The target was a DUF985 domain-containing protein, with this sequence: MNEKNSEYWIKNLGLIPHPEGGYYKSTYDSNSIFSDSDMVDIGKKRKLYTSIYFLLRSEDISHFHRLKSDELWYYHGGSSLTVHVIDERGEYSELKLGLNIEQGEEPQVLVPKNSIFGSSVMEEGTFSLVGCMVSPGFDFEDFELFDQEELLKEYPQHEKIIRKIALQSK

The starting nanobody (VHH), numbered sequentially along its chain, was: QVQLVESGGGLVQAGGSLRLSCAASGSISSIRDIGWYRQAPGKERELVAAIYSLVDFTYYADSVKGRFTISRDNAKNTVYLQMNSLKPEDTAVYYCAARRSLSGEKYWGQGTQVTVSS

The predicted pose of the binder on its target:
């Protein structure tokens, strides 16, 4: 693990840029279709799950975005990663994904549906490689990105983290 | 309130091309993505292509990849869908839709009919 850098993983796993920031590749998705509207928007079909590899370098930010499904994050390698969450009630929390259990990291974390969330690598000069699974499965129809100006209007109490993680306003 | 007006639909033979336009007006400063949807008779409405304002990213459904191109003219507040190599299966009413940030409120155009004859 310690000899391989982010460039190695991007190349060898075939990772491509993600619109939220960072790099990803689809890995697995269900052959089964979910159509029960009590968990997602009415009348829409989704795969039961989808999963990706996701890589974030220290200089990358996974910007604040929202999905309509739960997302499980699984640590795979590199430095720990912080998931920044503003929940449906507007409360901020952090989920620390990594192996340093005594420092409050977990190898697996859940981001609940309808959260506004992003992520960053706190250690400089490194990266984090993780797996992400979304259920019901990911579709870009559900994917929402936010900029700083709009988030600051809604959540002025979270200014510091919004300025760090959200896309710059244009 | 946001208004979306589609144009450019019509009848075309298989293999032909059409260009749809979606002109946006009103309170559009907080609109973050604009997408083209289509609905064929007896089928669910599906997202065909989307363009995002905050990042350089476009989405295409697998059924149209390589044949359709979405683009935007920010000066005219207009999003285009260039449809090439049209197939009878592309026959549908095409709608543009825009989504307001944070609220998620969706605005729909009136739709424009595209008919592809074999």
């Amino acid at each position: 693990m310690n000899e391989k850098n982010s460039e190695y993983w991007i190349k060898n796993l075939g990772l491509i840029p993600h619109p939220e920031g960072g790099y990803y590749k689809s890995t697995y998705d269900s052959n089964s279709i979910f159509s029960d509207s009590d968990m997602v928007d009415i009348g829409k079909k989704r795969k039961l799950y989808t999963s990706i590899y996701f890589l974030l370098r220290s200089e990358d930010i996974s910007h604040f975005h929202r999905l309509k499904s739960d997302e499980l994050w699984y640590y795979h390698g590199g430095s720990s990663l912080t998931v920044h969450v503003i929940d449906e009630r507007g409360e901020y929390s952090e989920l620390k994904l990594g192996l340093n259990i005594e420092q409050g990291e977990e190898p697996q974390v859940l981001v609940p549906k309808n959260s506004i969330f992003g992520s960053s690598v706190m250690e400089e000069g490194t990266f984090s490689l993780v797996g992400c699974m979304v259920s019901p499965g990911f579709d870009f129809e559900d994917f929402e990105l936010f900029d700083q100006e709009e988030l600051l209007k809604e959540y002025p109490q979270h200014e510091k983290i919004i300025r760090k993680i959200a896309l710059q306003s244009k | 309130q946001v208004q979306l007006v589609e144009s450019g639909g019509g009848l075309v033979q298989a293999g032909g091309s059409l260009r749809l336009s979606c002109a946006a007006s009103g309170s559009i400063s907080s609109i973050r993505d604009i997408g083209w949807y289509r609905q064929a008779p007896g089928k669910e409405r599906e997202l065909v292509a989307a363009i995002y304002s905050l990042v350089d990213f476009t989405y295409y459904a697998d059924s149209v990849k390589g044949r359709f191109t979405i683009s935007r003219d920010n000066a005219k507040n207009t999003v285009y869908l260039q449809m090439n190599s049209l197939k009878p299966e592309d026959t549908a009413v095409y709608y543009c839709a825009a989504r307001r940030s944070l609220s998620g409120e969706k605005y729909w155009g009136q739709g424009t009919q595209v008919t592809v004859s074999s």

Nothing here was measured in the laboratory; all structures and all effects on binding are a model's predictions.

The first variant, Y52->H + Y59->E, was predicted to weaken binding relative to the starting design, which remained the current lead. In the binder's CDR2 loop, Y52 had rested against target F143 and hydrogen-bonded to the backbone of target F140. Histidine kept the packing but lost the bond. E59 still lay against F140, as the tyrosine had, but put a charge beside that nonpolar ring. Either swap could have been responsible.

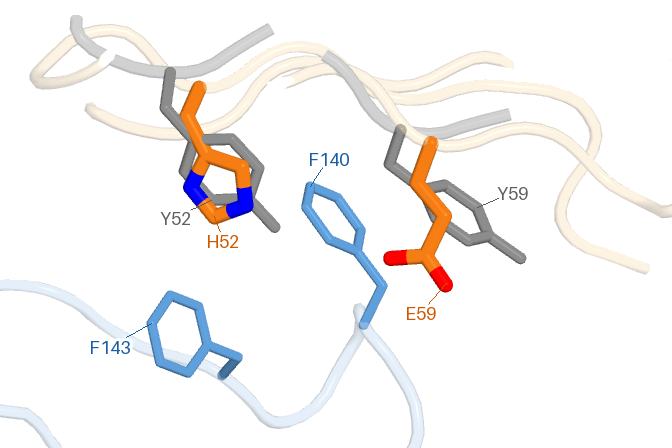
Y52->H + Y59->E beside target F140 and F143, with old side chains in gray, new ones in orange and target residues in blue. The close-ups each come from a single predicted structure, whose polar contacts are dashed; only those that persist from model to model count as bonds in the text.

F57->P, also in CDR2, was predicted to be harmful and was dropped. The phenylalanine had packed against target P19 and F140, whereas proline met target L145 and L167 in an altered pose. Binder L54 and V55 both lost contact with L145. Proline lacks an aromatic ring and restricts the backbone, so it may have changed how the whole loop sat.

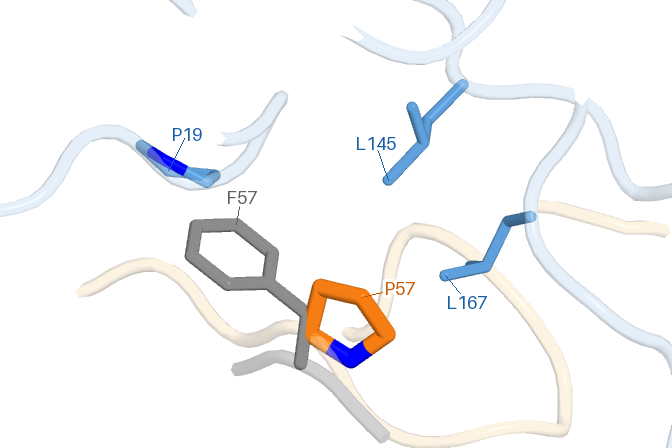
F57->P with target P19, L145 and L167, the old binder laid onto the new pose.

The pair F57->L + G104->Q was predicted to be strongly deleterious. In the current lead, F57 covered target P19 and F140, while G104 in CDR3 only grazed target R66 and E144. The variant could not be placed reliably on the target, so there were no new contacts to interpret. Neither swap was kept.

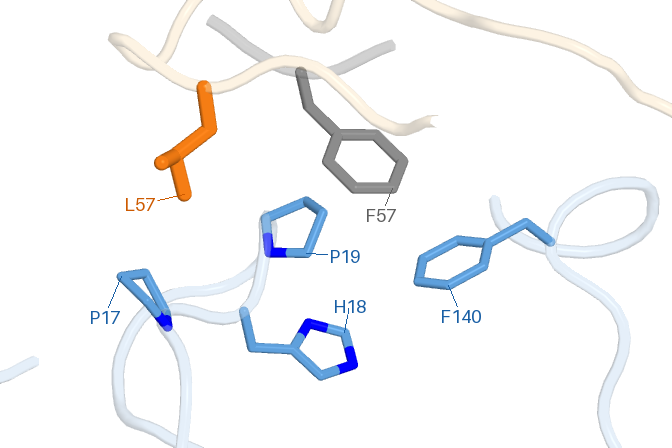
F57->L near target P17, H18, P19 and F140.

Y52->F + R99->E was predicted to be neutral, and the current lead stayed. Without the hydroxyl, F52 made no hydrogen bond but packed against target F140 and F143. In CDR3, R99 had bonded to the backbone of target E141 and F143; E99 instead sat against the like-charged target E144. The salt bridge from binder K106 to E141 also disappeared. Better packing may have offset poorer electrostatics, so a neutral pair did not establish that each swap was harmless.

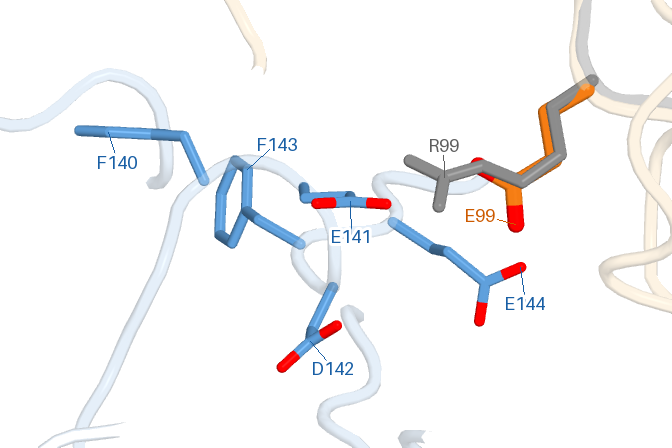
R99->E beside the target stretch from F140 to E144.

With R32->H in CDR1, predicted affinity increased, and this variant became the current lead. Arginine had formed salt bridges with target D147 and E150. The shorter histidine packed against target E144 and L145 and hydrogen-bonded to the L145 backbone. That close fit apparently outweighed the loss of the salt bridges, of binder Y52's hydrogen bond and of binder R99's packing on E144. Exposed salt bridges often contribute less than one expects, because water competes for both partners.

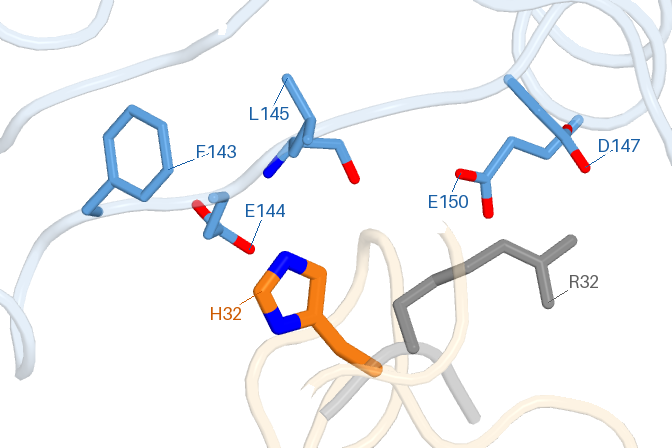
R32->H among target F143, E144, L145, D147 and E150.

R99->K was predicted to be deleterious and was not adopted. Lysine preserved the charge, but it merely brushed target E144 and did not reproduce arginine's hydrogen bonds to the backbone of target E141 and F143. Binder H32 also left E144 and L145 to bond with target E150. In this background, arginine's broad guanidinium group seemed to supply something that charge alone could not.

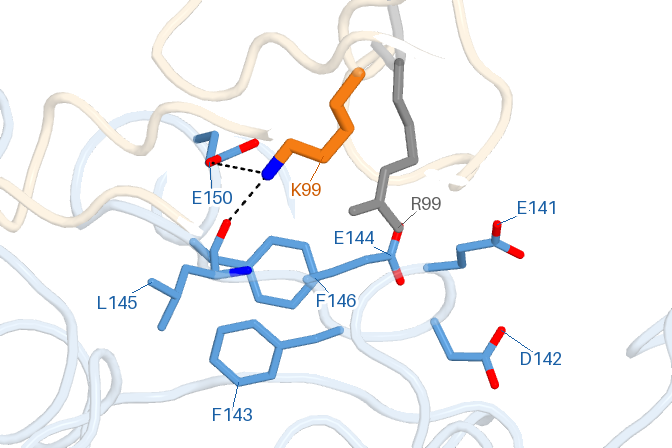
R99->K with target residues E141 through F146 and E150.

The CDR3 swap S101->E was predicted to be harmless, though without a gain that would change the current lead. Serine and glutamate both made only glancing contact with target E150, while neighboring binder L102 shifted its packing from E150 to target E154. An acid near another acid might be expected to repel, but this one may have had room to point into solvent.

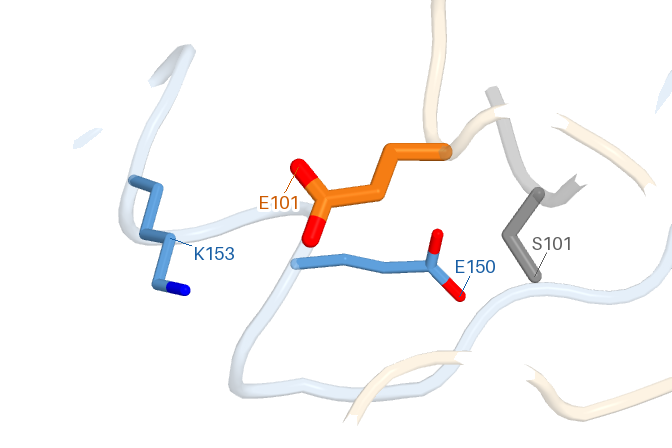
S101->E near target E150 and K153.

Predicted affinity decreased sharply with S53->D + F57->I, and both swaps were discarded. Binder S53 had used its backbone to hydrogen-bond with target K170, and F57 had lain against target P19 and F140. No trustworthy binding arrangement emerged for the variant, leaving it unclear whether the added charge, the lost ring or both were at fault.

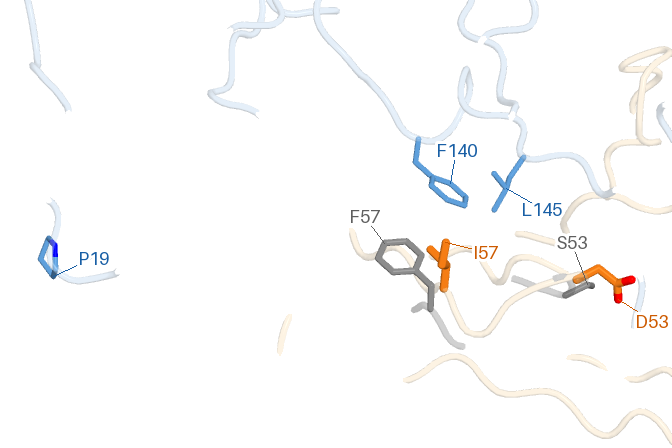
S53->D + F57->I with target P19, F140 and L145.

On its own, F57->L was predicted to weaken binding, so F57 stayed. Leucine still reached target P19 but no longer reached target F140. Binder V55 also lost its packing on target L145 and L167, and binder K106 lost its salt bridge to target E141. Hydrophobicity alone seemed insufficient here: the broad phenyl ring probably spanned P19 and F140 in a way that a smaller side chain could not.

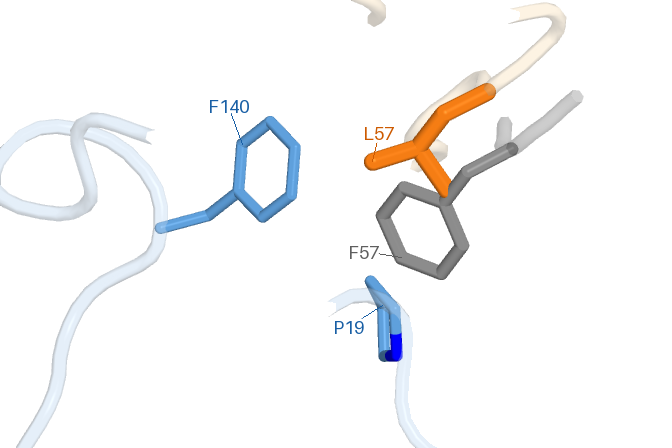
F57->L beside target P19 and F140.

S101->H was predicted to be very harmful and was set aside. Where serine had scarcely met target E150, histidine packed against it and formed a hydrogen bond. These contacts did not explain the result, and size alone was a poor explanation because glutamate had been tolerated. A visible new bond does not guarantee a better complex.

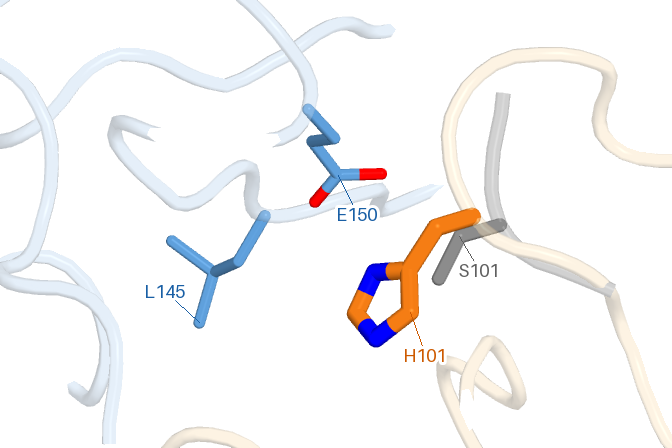
S101->H near target L145 and E150.

For L102->I in CDR3, predicted affinity decreased, and leucine was retained. Both residues hydrogen-bonded through their backbone to target R66 and packed against target F146 and E150, so the contacts gave no explanation. Isoleucine branches closer to the backbone, which might have suited the loop or this surface less well.

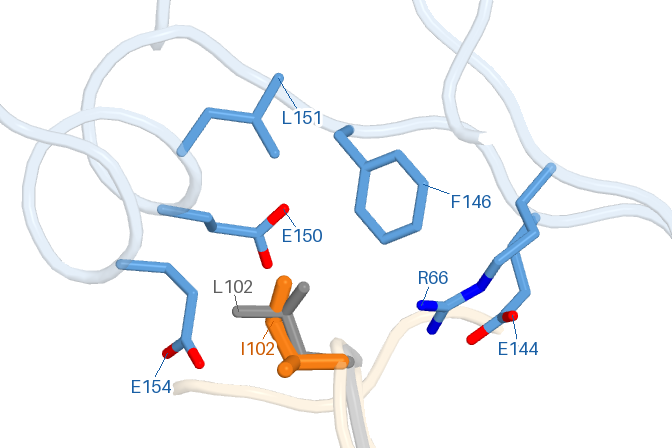
L102->I among target R66, E144, F146, E150, L151 and E154.

Together, F57->L + S101->N were predicted to weaken binding greatly, and the current lead was unchanged. L57 again held target P19 but lost target F140. N101, like histidine before it, packed against target E150 and hydrogen-bonded to it, while Y37 in the binder's framework lost contact with target E141. The decline exceeded that of F57->L alone, suggesting that asparagine added a cost, at least in this combination.

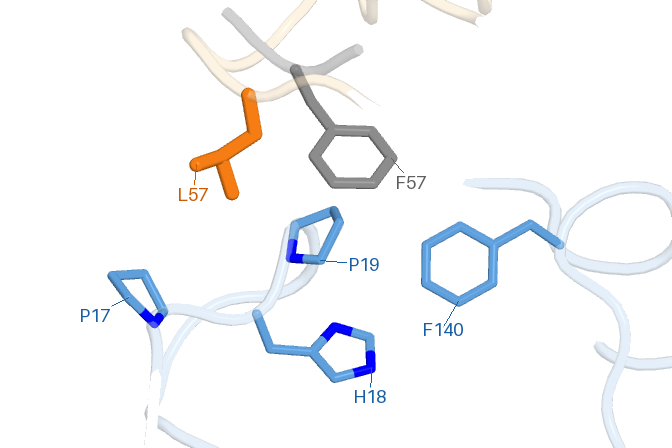
F57->L with target P17, H18, P19 and F140.

R99->A was predicted to be harmful and was not carried forward. Alanine made no lasting contact with the target, giving up the bonds to the backbone of E141 and F143. As with lysine, binder H32 lost its hold on target E144 and L145. R99 may therefore have helped to seat H32. That would also fit the earlier neutral variant containing E99, which had no histidine at position 32.

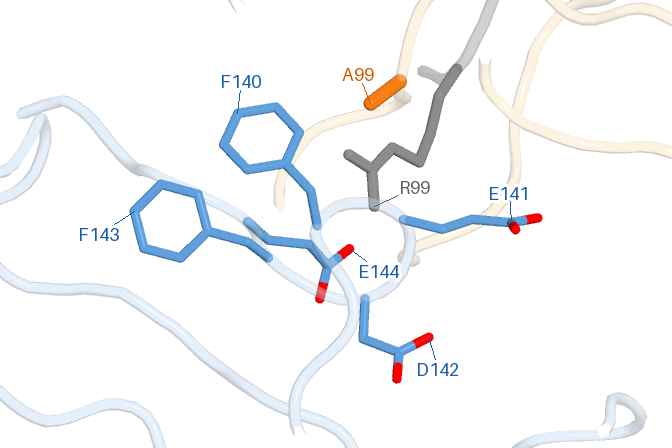
R99->A beside target residues F140 through E144.

H32->R + Y52->L was predicted to be beneficial and became the current lead. R32 traded histidine's contacts with target E144 and L145 for its original salt bridges to target D147 and E150. L52 packed against target F140, where tyrosine had touched target F143. Binder A50 now met F140 too, and binder R99 gained packing and a salt bridge with E144.

Because position 32 had reverted, this design differed from the start only by Y52->L, yet it surpassed a variant that had already beaten the start. Leucine was thus predicted to be helpful alongside R32, perhaps because a smaller nonpolar residue let its neighbors settle against the target.

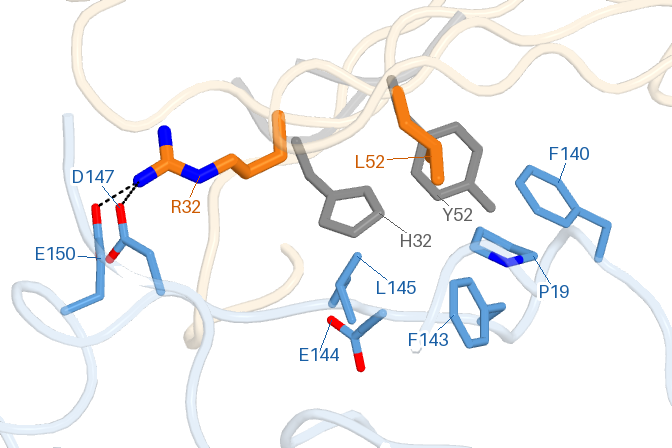
H32->R + Y52->L with target P19, F140, F143, E144, L145, D147 and E150.

A50->G, at the start of CDR2, was predicted to strengthen binding and was carried into the current lead. Glycine gave up alanine's contact with target F140. Binder L52 moved from F140 to target P19 and F143, and binder Y59 gained packing on target E141. Removing a methyl group may have made room for this rearrangement, which apparently outweighed the loss of binder V55's contact with target L167 and binder K106's salt bridge to E141.

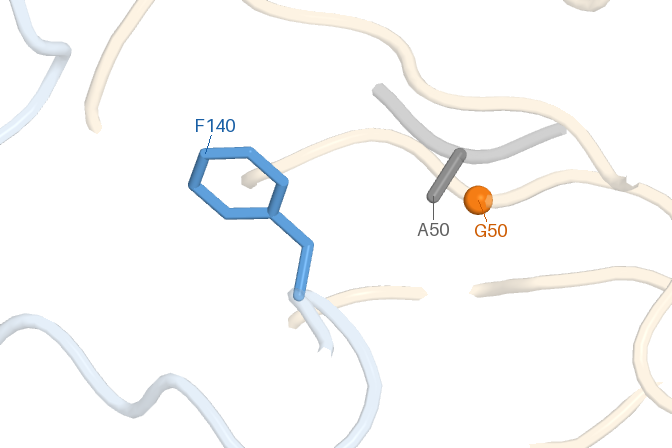
A50->G beside target F140.

L52->W brought a large decrease in predicted affinity and was rejected. Tryptophan kept leucine's contacts with target P19 and F143 and added target F140 and L145. In CDR3, however, R99 lost its packing and salt bridge with target E144, and L102 lost target E154. The bulky ring probably gained its local contacts at the expense of the fit elsewhere.

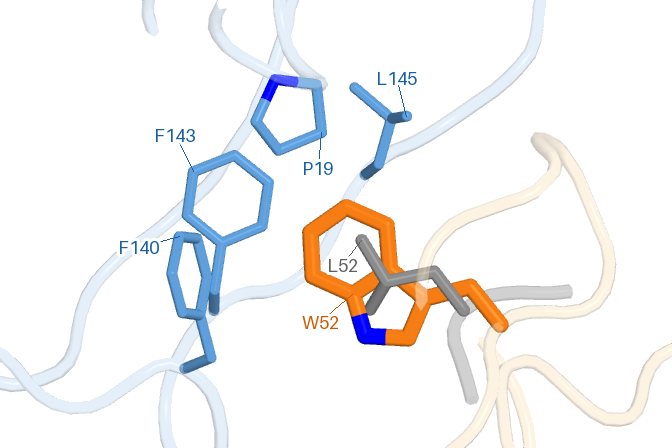
L52->W among target P19, F140, F143 and L145.

The variant L54->E + F57->Y was predicted to be highly deleterious, leaving the current lead in place. Binder L54 had nestled against target L145, F146, D147 and L167. Glutamate lost L145 and F146 and brought a negative charge close to D147. Y57 preserved the ring's contacts with target P19 and F140. The chemistry pointed toward E54 as the likelier cause, although neither swap was tried alone.

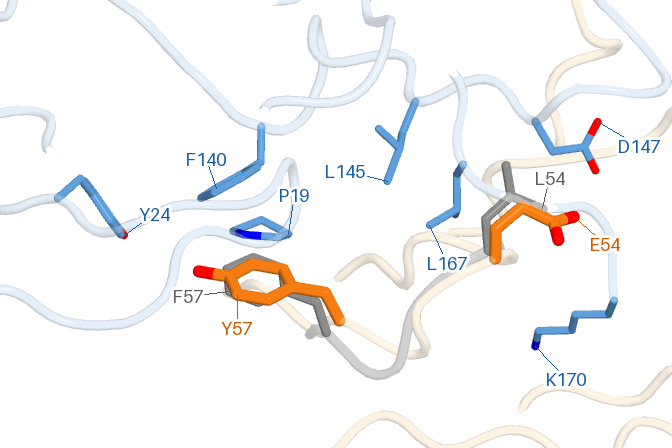
L54->E + F57->Y with target P19, Y24, F140, L145, D147, L167 and K170.

V55->M was predicted to weaken binding, and valine stayed. Methionine kept valine's contact with target L145 and also reached target P19, so the contacts did not account for the decline. One possibility was the cost of ordering a long, flexible side chain in place of a compact one.

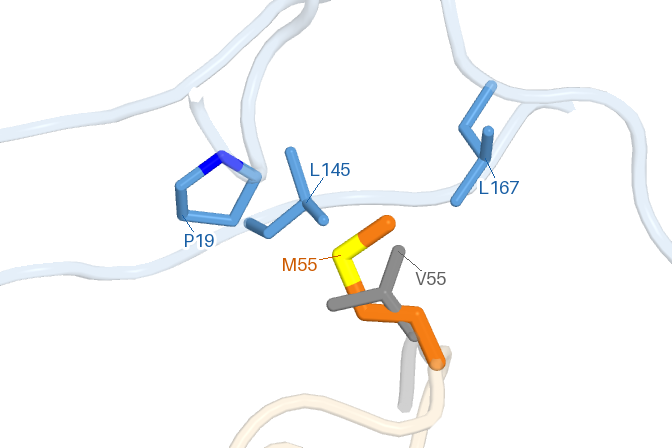
V55->M near target P19, L145 and L167.

The best design overall carried A50->G + Y52->L. It was predicted to bind much more strongly than the start, and its interface was modelled with confidence. Its sequence was: QVQLVESGGGLVQAGGSLRLSCAASGSISSIRDIGWYRQAPGKERELVAGILSLVDFTYYADSVKGRFTISRDNAKNTVYLQMNSLKPEDTAVYYCAARRSLSGEKYWGQGTQVTVSS

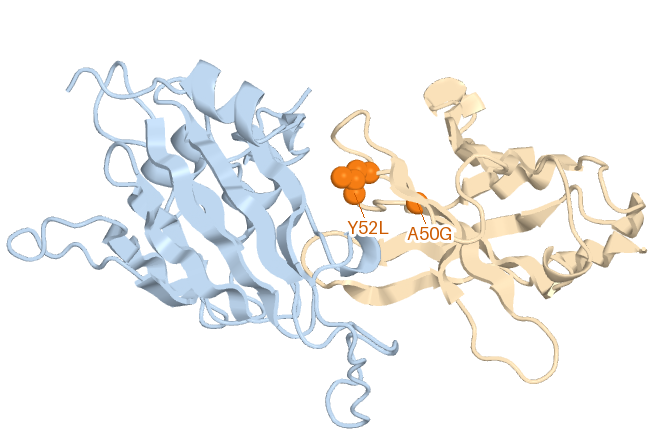
The whole final complex, with the target in pale blue, the binder in pale orange and the side chains that differ from the start as orange spheres.

Taken together, the predictions favored a closely fitted, nonpolar CDR2 against target P19, F140, F143, L145 and L167. On the binder, that meant leucine at 52 with glycine at 50, leucine at 54 against the target stretch from L145 to D147, compact valine at 55, and phenylalanine at 57 spanning P19 and F140. Binder Y59 and the framework residues Y37 and L47 completed the surface around target F140 and E141.

Toward the target's acidic residues, the favored design placed R99 against E144 and R32 against E150, although histidine at 32 was preferred while position 52 was still tyrosine. In CDR3, the predictions supported serine at 101, with glutamate tolerated, and leucine at 102, which packed against target F146, E150 and E154 while its backbone bonded to target R66.

The predictions disfavored removing the ring at binder position 57, tryptophan at 52, methionine at 55, lysine or alanine at 99, histidine at 101 and isoleucine at 102. Less certainly, since the evidence came from paired swaps, they also disfavored an acid at 54 and asparagine at 101. Extra contacts at a single position repeatedly failed to raise predicted affinity, and the favored side chains appeared to be those that let CDR2 and CDR3 sit well on the target at the same time.